# Binder design against an archaeal PadR family regulator

The target is a PadR family transcriptional regulator, or possibly one domain of it, from a Candidatus Bathyarchaeota archaeon.

Target sequence: MGDAVWNSISQSFKDGLLELIILRLVNDGPSQTAKKSELTKQLAKKAGIWLSEFQVLVILKRLEKHGMLKRIPNSQIFGITAHGKEEIYDRVSQMERFIGYVKEGSP

Starting minibinder: MISLASLFEIFQSGEMQAFLKRKRELVRRVEEAKAKGEPADLSPREKKRLIDFLKHLLEFLARNKPGDKKLIREVEEVLKAAEKS

This is the structural model for those sequences.
Amino acid sequence: MGDAVWNSISQSFKDGLLELIILRLVNDGPSQTAKKSELTKQLAKKAGIWLSEFQVLVILKRLEKHGMLKRIPNSQIFGITAHGKEEIYDRVSQMERFIGYVKEGSP
Amino acid sequence: MISLASLFEIFQSGEMQAFLKRKRELVRRVEEAKAKGEPADLSPREKKRLIDFLKHLLEFLARNKPGDKKLIREVEEVLKAAEKS
Repeated sequence: MGDAVWNSISQSFKDGLLELIILRLVNDGPSQTAKKSELTKQLAKKAGIWLSEFQVLVILKRLEKHGMLKRIPNSQIFGITAHGKEEIYDRVSQMERFIGYVKEGSP
Repeated sequence: MISLASLFEIFQSGEMQAFLKRKRELVRRVEEAKAKGEPADLSPREKKRLIDFLKHLLEFLARNKPGDKKLIREVEEVLKAAEKS
């Protein structure tokens, strides 16, 4: 496996974590919703993750396409779906497994 | 359940990168040994841990990147090589 494959694995972990963070921020928002501009600010302020509003919108629309979020018509507000809540639980469970490997110190 | 603060830390930390670097080294040894037709230079414990990691990585990719067939196939081939070493 060359450098490109390992970079792709690393990016997949980062992409998955970013999606999970966004799902959690929406779920924790008022009425389990969040506005795109507020998510952009929260990512920067709370996580040090600097994305443009367009980059955040691309992610939100992908999560909507997969049924995890639903955009409120004629707005930039997204709400979490029942599938999105299940996905949060499942992705947390997967990530906790990898964190366990990291914390065991790897022999 | 893991907290949002922990997720922020993992996203920004170098710990995941260091972990992946260690696994990359083990994969390189498996591939080198396969190319030479020799047993891999891995202890039984290293081999078991690499196999466990690759299996969990495949589960992760199947859920999070199911459309990236090339990446999944690359990982599957290394898993097969590790299991035979």

All structures and effects described here are computed predictions of the interface, not measurements.

## Helix 3 and the N-terminal region

Candidate 1 carries R63Q and is predicted to perform about as well as the starting design, which remains the reference. In binder helix 3, Arg63 forms salt bridges with the target's Glu87 and Asp90 and lies against Gln94. Glutamine instead hydrogen-bonds to Glu87 and Gln94, while binder Glu59 and Lys65 lose their own salt bridges. A neutral polar side chain seems an adequate stand-in on this polar patch.

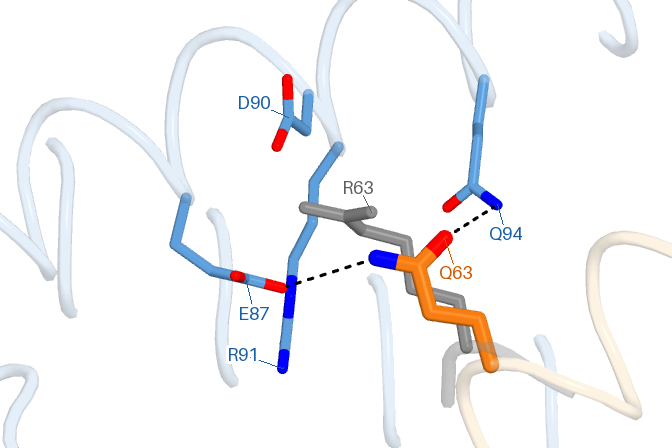
R63Q beside target Glu87, Asp90, Arg91 and Gln94, with the old side chain gray, the new one orange and target residues blue. Throughout, dashed lines are the polar contacts of just the one model drawn; a bond that most other predictions lack is treated as absent in the text.

Candidate 2 combines I2A with R24K and underperforms in silico. Ile2, in the binder's N-terminal loop, rests against the target's Val92, Glu96 and Ile99, and its backbone hydrogen-bonds to target Arg24 and Glu96. Alanine holds no lasting contact. In binder helix 2, Lys24 preserves arginine's salt bridge to target Asp3 and its contact with Trp6, so suspicion falls on position 2.

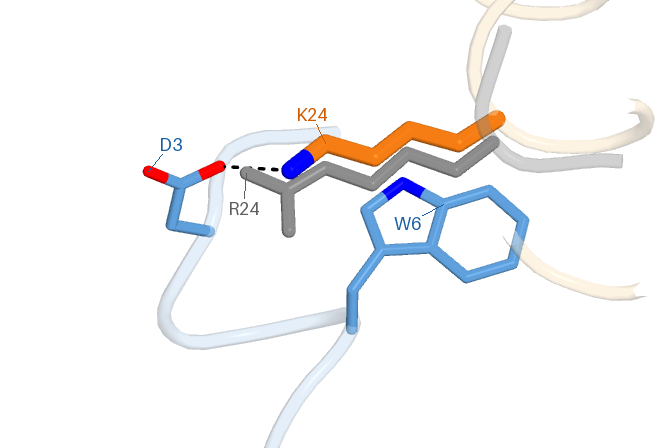
R24K with the target's Asp3 and Trp6.

Candidate 3 takes I2A alone, and the result is a large predicted loss. Ala2 again lets go of the target, and binder Leu7 leaves target Leu20 and Ile21. Alanine has the same backbone groups as isoleucine, so the vanished hydrogen bonds suggest that the larger side chain holds the loop in place. The contacts do not explain why the loss is milder with R24K present.

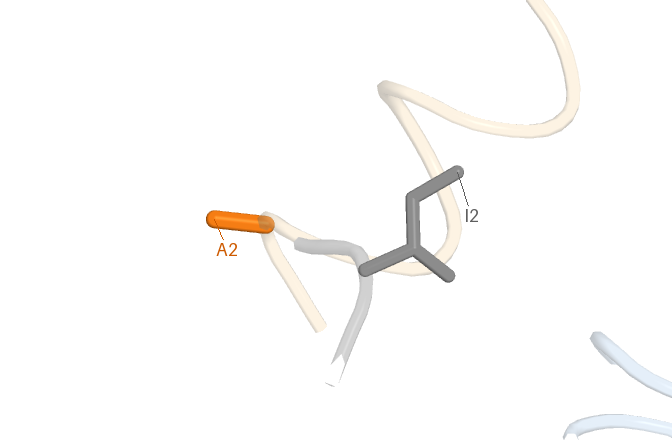
I2A with the old binder laid onto the new pose, where no target residue is near enough to be drawn.

## Contacts along the binder's helices

With L7F and L71F, candidate 4 comes out far behind in the prediction. In the reference, Leu7 of helix 1 meets the target's Leu20 and Ile21, and Leu71 of helix 4 meets Ser8 and Ile9. The candidate cannot be placed reliably on the target, so its contacts are unknown. Rigid rings may crowd spaces that suit leucine, though either substitution could be responsible.

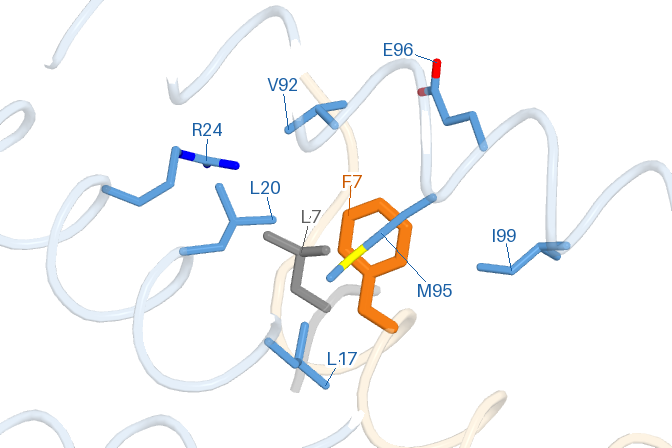
L7F among target Leu17, Leu20, Arg24, Val92, Met95, Glu96 and Ile99.

Candidate 5, with E31D and F53I, is predicted to weaken binding greatly. Shortening Glu31 in helix 2 moves its hydrogen bond from the backbone of target Met1 to that of Gly2. In helix 3, Phe53 lies against target Phe98, whereas isoleucine only grazes Tyr101. Binder Phe19 and Phe60 also lose contacts. The missing aromatic pairing is a plausible cause, but neither substitution is tested alone.

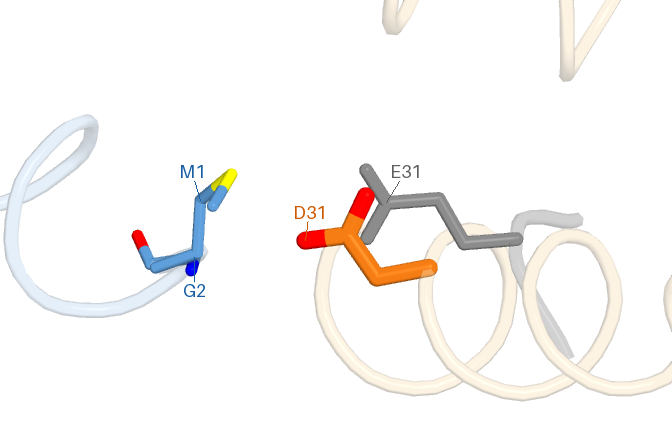
E31D next to the target's Met1 and Gly2.

For M16R and K23E in candidate 6, the predicted effect is strongly negative. Both sit in helix 2, where Met16 contacts target Val102 and Lys23 only brushes Trp6. No dependable binding arrangement emerges. A charge beside the nonpolar valine may be costly, and the charge reversal at position 23 could also contribute.

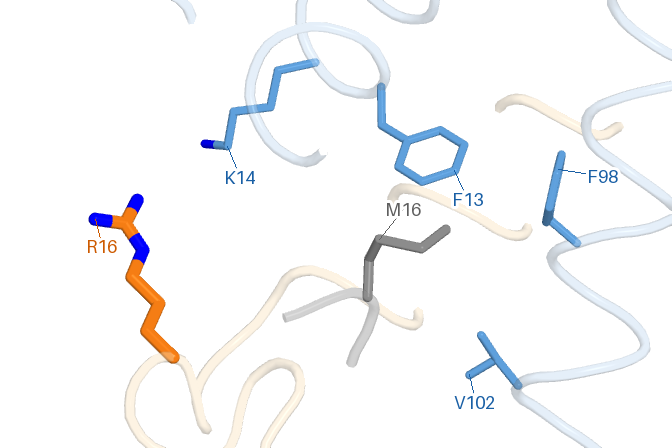
M16R laid onto the earlier design's pose, near target Phe13, Lys14, Phe98 and Val102.

Candidate 7 pairs L7I with F19I and underperforms by a wide margin in silico. Binder position 7 shifts from the target's Leu20 and Ile21 to Leu17, Met95 and Ile99. Position 19, in helix 2, keeps target Val102 but trades Tyr101 for Ser106. Binder Ile2 also loses its hydrogen bond to target Arg24. Both new residues remain hydrophobic, so shape may be the issue: isoleucine branches close to the backbone and lacks phenylalanine's flat face.

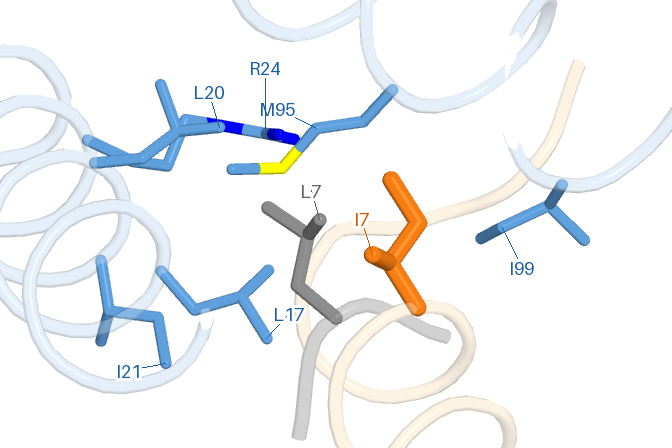
L7I surrounded by target Leu17, Leu20, Ile21, Arg24, Met95 and Ile99.

Q12S and V78W give candidate 8 a large predicted loss. Gln12 of helix 1 hydrogen-bonds to the backbone of target Ala47, and Val78 of helix 4 touches target Met1. The candidate's placement is too uncertain to assign contacts. Serine may be too short to reach that backbone, or tryptophan too bulky for valine's place.

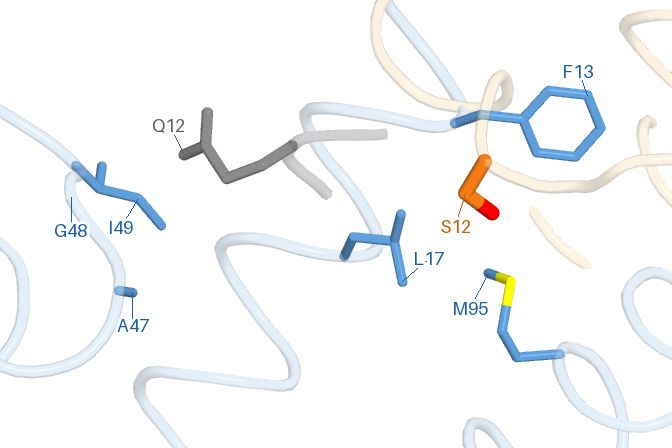
Q12S laid onto the earlier design's pose, with target Phe13, Leu17, Ala47, Gly48, Ile49 and Met95.

## Helix 3 and the segments flanking it

Candidate 9, R63I, comes out behind in the prediction. Isoleucine keeps a contact with target Gln94 but gives up the salt bridges to Glu87 and Asp90, and contacts also shift along helix 1. Since glutamine is tolerated here, the position appears to need a polar group that can engage the target, though not necessarily a charged one.

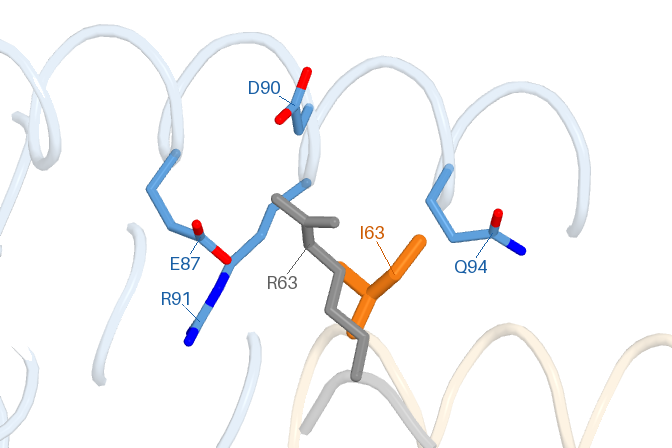
R63I facing target Glu87, Asp90, Arg91 and Gln94.

Candidate 10 introduces L57K, which is predicted to weaken binding sharply. Leu57 of helix 3 sits against the target's Ile9 and Phe13, and with lysine there the complex has no trustworthy modelled arrangement. The likely reason is that this oily surface cannot compensate a charged amine for the water it would have to shed.

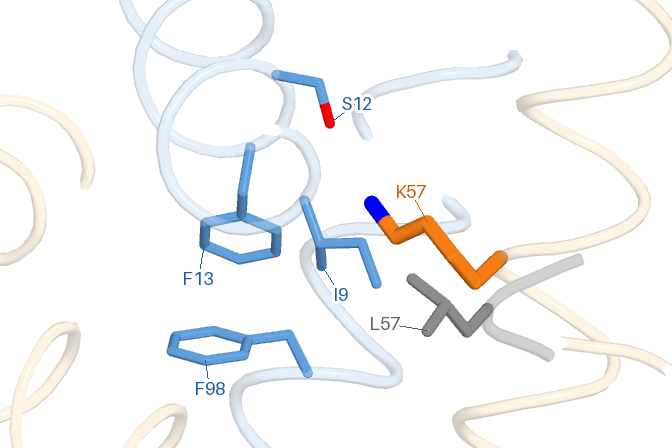
L57K near target Ile9, Ser12, Phe13 and Phe98.

The predicted effect of R24M with K65Y, candidate 11, is strongly negative. Binder Arg24 pairs with target Asp3 and lies along Trp6. Lys65, in the loop after helix 3, pairs with target Asp15 and touches Ser12. The candidate cannot be positioned with confidence. Neither new residue can form a salt bridge, which may explain the loss, although their shares cannot be separated.

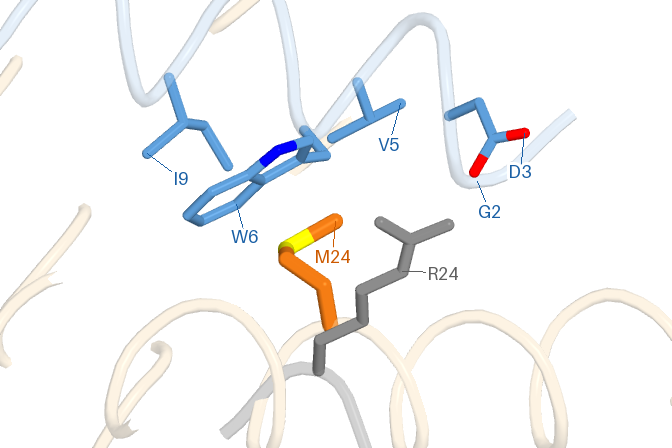
R24M with target Gly2, Asp3, Val5, Trp6 and Ile9.

Candidate 12 has E15R and L57F and shows a predicted loss. In helix 2, Glu15 only skims target Val102, and arginine likewise skims Val102 and the like-charged Lys103. Phe57 retains leucine's partners, target Ile9 and Phe13. Elsewhere, binder His56 loses its hydrogen bond to Tyr101, and Ile2 its side-chain contact with Glu96. Charge repulsion or the larger ring could be at fault, but the contacts do not settle which.

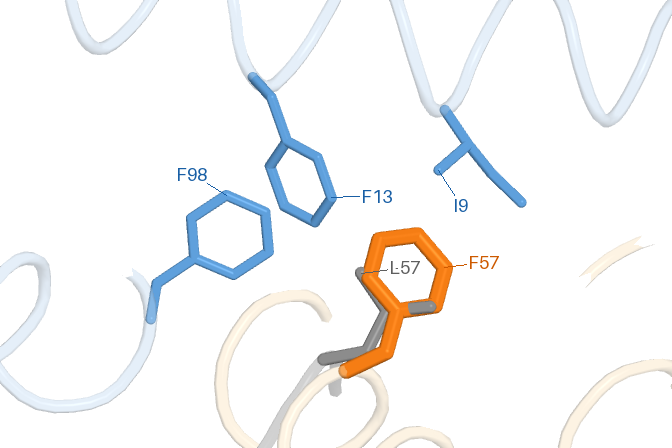
L57F beside target Ile9, Phe13 and Phe98.

## Helix 1 and the faces of helices 2 and 3

Candidate 13, F8Q, outperforms the reference in silico. Phe8 of helix 1 lies against the target's Ile21, Lys46 and Ala47. Glutamine keeps only Ala47 but adds a hydrogen bond to its backbone. Nearby, binder Leu4 gains target Ile21, and Leu7 moves from Leu20 and Ile21 to Leu17 and Met95. Ala47 sits at the end of a target helix, where backbone groups are often free to pair with an amide, and losing the ring may also let helix 1 settle differently. F8Q is carried forward, and this candidate becomes the reference.

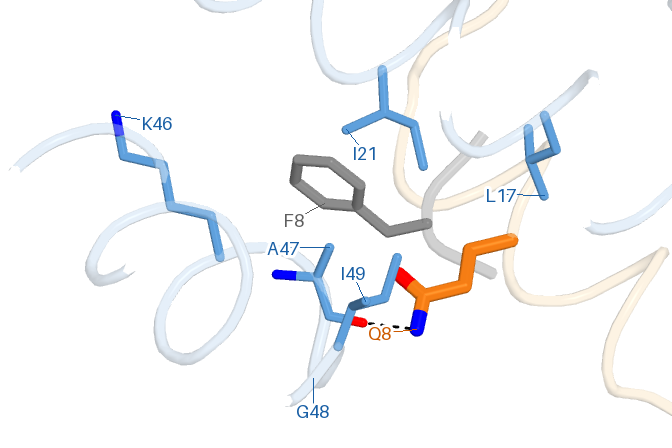
F8Q with target Leu17, Ile21, Lys46, Ala47, Gly48 and Ile49.

Adding L4I and F19Y in candidate 14 brings a large predicted loss. In helix 1, position 4 keeps target Arg24 but exchanges Ile21 for Leu25. Tyr19 meets target Tyr101 and Val102 just as phenylalanine does. Farther off, binder Phe60 loses target Met95, and Glu74 loses Val5. These modest shifts do not readily account for so large an effect, though the altered branching or the added hydroxyl may fit poorly.

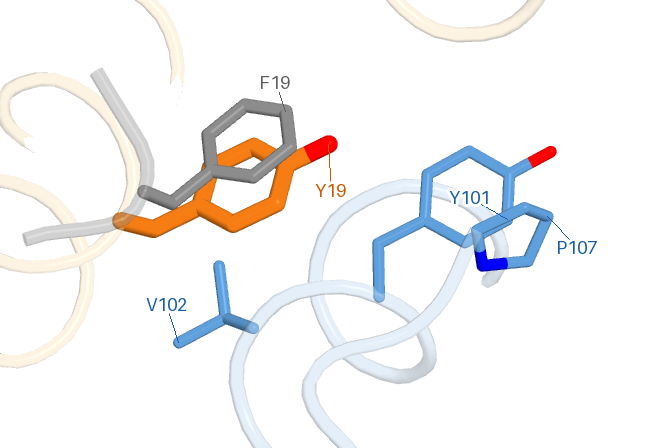
F19Y near target Tyr101, Val102 and Pro107.

Candidate 15 adds I10L and H56F to the reference and comes out ahead in the prediction. In helix 1, Ile10 touches the target's Ile99 and Lys103, whereas leucine reaches Phe98, Ile99 and Val102. In helix 3, Phe56 gives up histidine's hydrogen bond to target Arg97, stays against Arg97, Phe98 and Tyr101, and adds Phe13 and Gln94. Binder Met16 also gains target Phe98 and Lys14. Fuller nonpolar coverage around Phe98 probably outweighs the lost bond, but the credit belongs to the pair. Both substitutions join F8Q in the new reference.

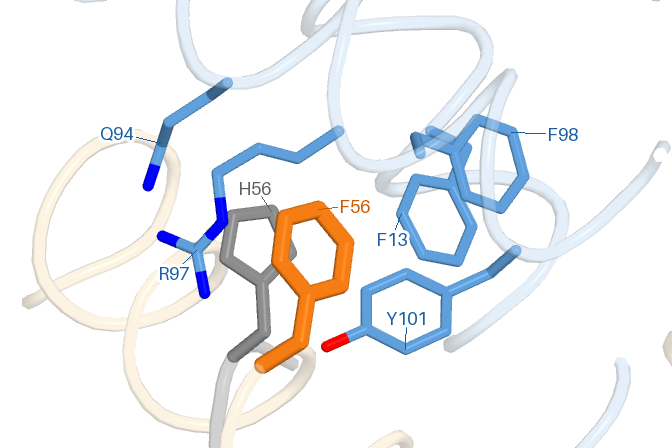
H56F among target Phe13, Gln94, Arg97, Phe98 and Tyr101.

Q17E and K23M, both in helix 2, leave candidate 16 behind the reference in the prediction. Gln17 has only faint contact with target Ser10 and Lys14, while glutamate hydrogen-bonds to the first and forms a salt bridge with the second. Met23 lies against target Trp6, which lysine merely brushes. However, binder Gln8 loses its hydrogen bond to Ala47, and Arg49 swaps its salt bridge with target Glu104 for a bond to that residue's backbone. These distant changes may outweigh the local additions.

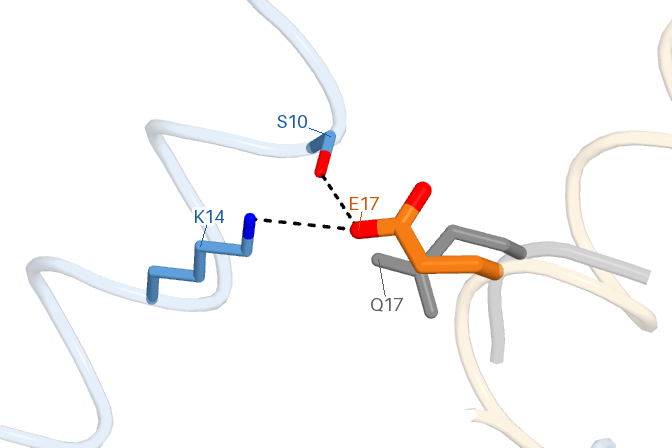
Q17E with the target's Ser10 and Lys14.

Candidate 17, with F11D and F60A, is predicted to bind far more weakly than the reference. Phe11 of helix 1 contacts the target's Phe13, Lys14, Leu17 and Met95, and aspartate keeps only Lys14. Phe60 of helix 3 covers target Ser12, Phe13 and Met95, while alanine touches only Gln94. Binder Ile2 loses its backbone hydrogen bonds too. Removing both rings probably leaves the hydrophobic surface around Phe13 and Met95 poorly filled.

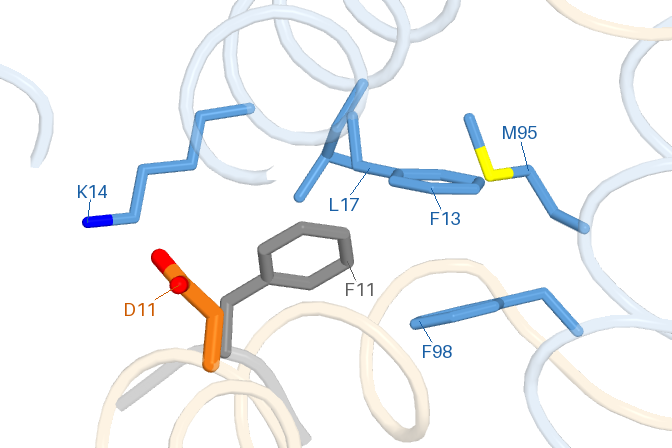
F11D beside target Phe13, Lys14, Leu17, Met95 and Phe98.

## The whole interface

The best design overall is candidate 15, carrying F8Q, I10L and H56F. It far outperforms the starting design in silico, and its interface is predicted with confidence.

Final sequence: MISLASLQELFQSGEMQAFLKRKRELVRRVEEAKAKGEPADLSPREKKRLIDFLKFLLEFLARNKPGDKKLIREVEEVLKAAEKS

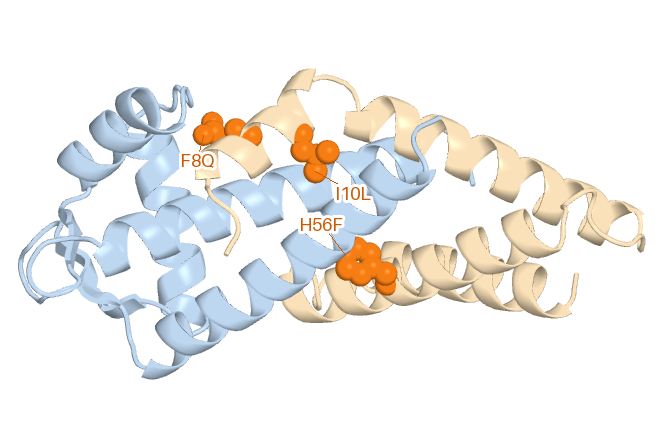
The whole final complex, with the target pale blue, the binder pale orange and side chains that differ from the start as orange spheres.

The predictions favor a hydrophobic center covering the target's Ile9, Phe13, Leu17, Met95, Phe98, Ile99, Tyr101 and Val102. The binder supplies it with phenylalanines at 11, 19, 53, 56 and 60, leucines at 7, 10 and 57, and Met16. Most of these are tested only in pairs, so their individual importance is uncertain.

Single substitutions give the firmest guidance. Binder position 2 favors a substantial hydrophobic side chain over alanine, and position 57 favors leucine over lysine. Position 8 does better with glutamine, which bonds to the backbone of target Ala47, than with phenylalanine. Position 63 accepts arginine or glutamine opposite target Glu87. More tentatively, the predictions favor positive charges at binder positions 24 and 65, facing target Asp3 and Asp15.

They disfavor charges in the hydrophobic center, shrinking its aromatic side chains, and a nonpolar residue at position 63. Even conservative swaps or new local contacts warrant caution, because they can accompany predicted losses elsewhere in the interface.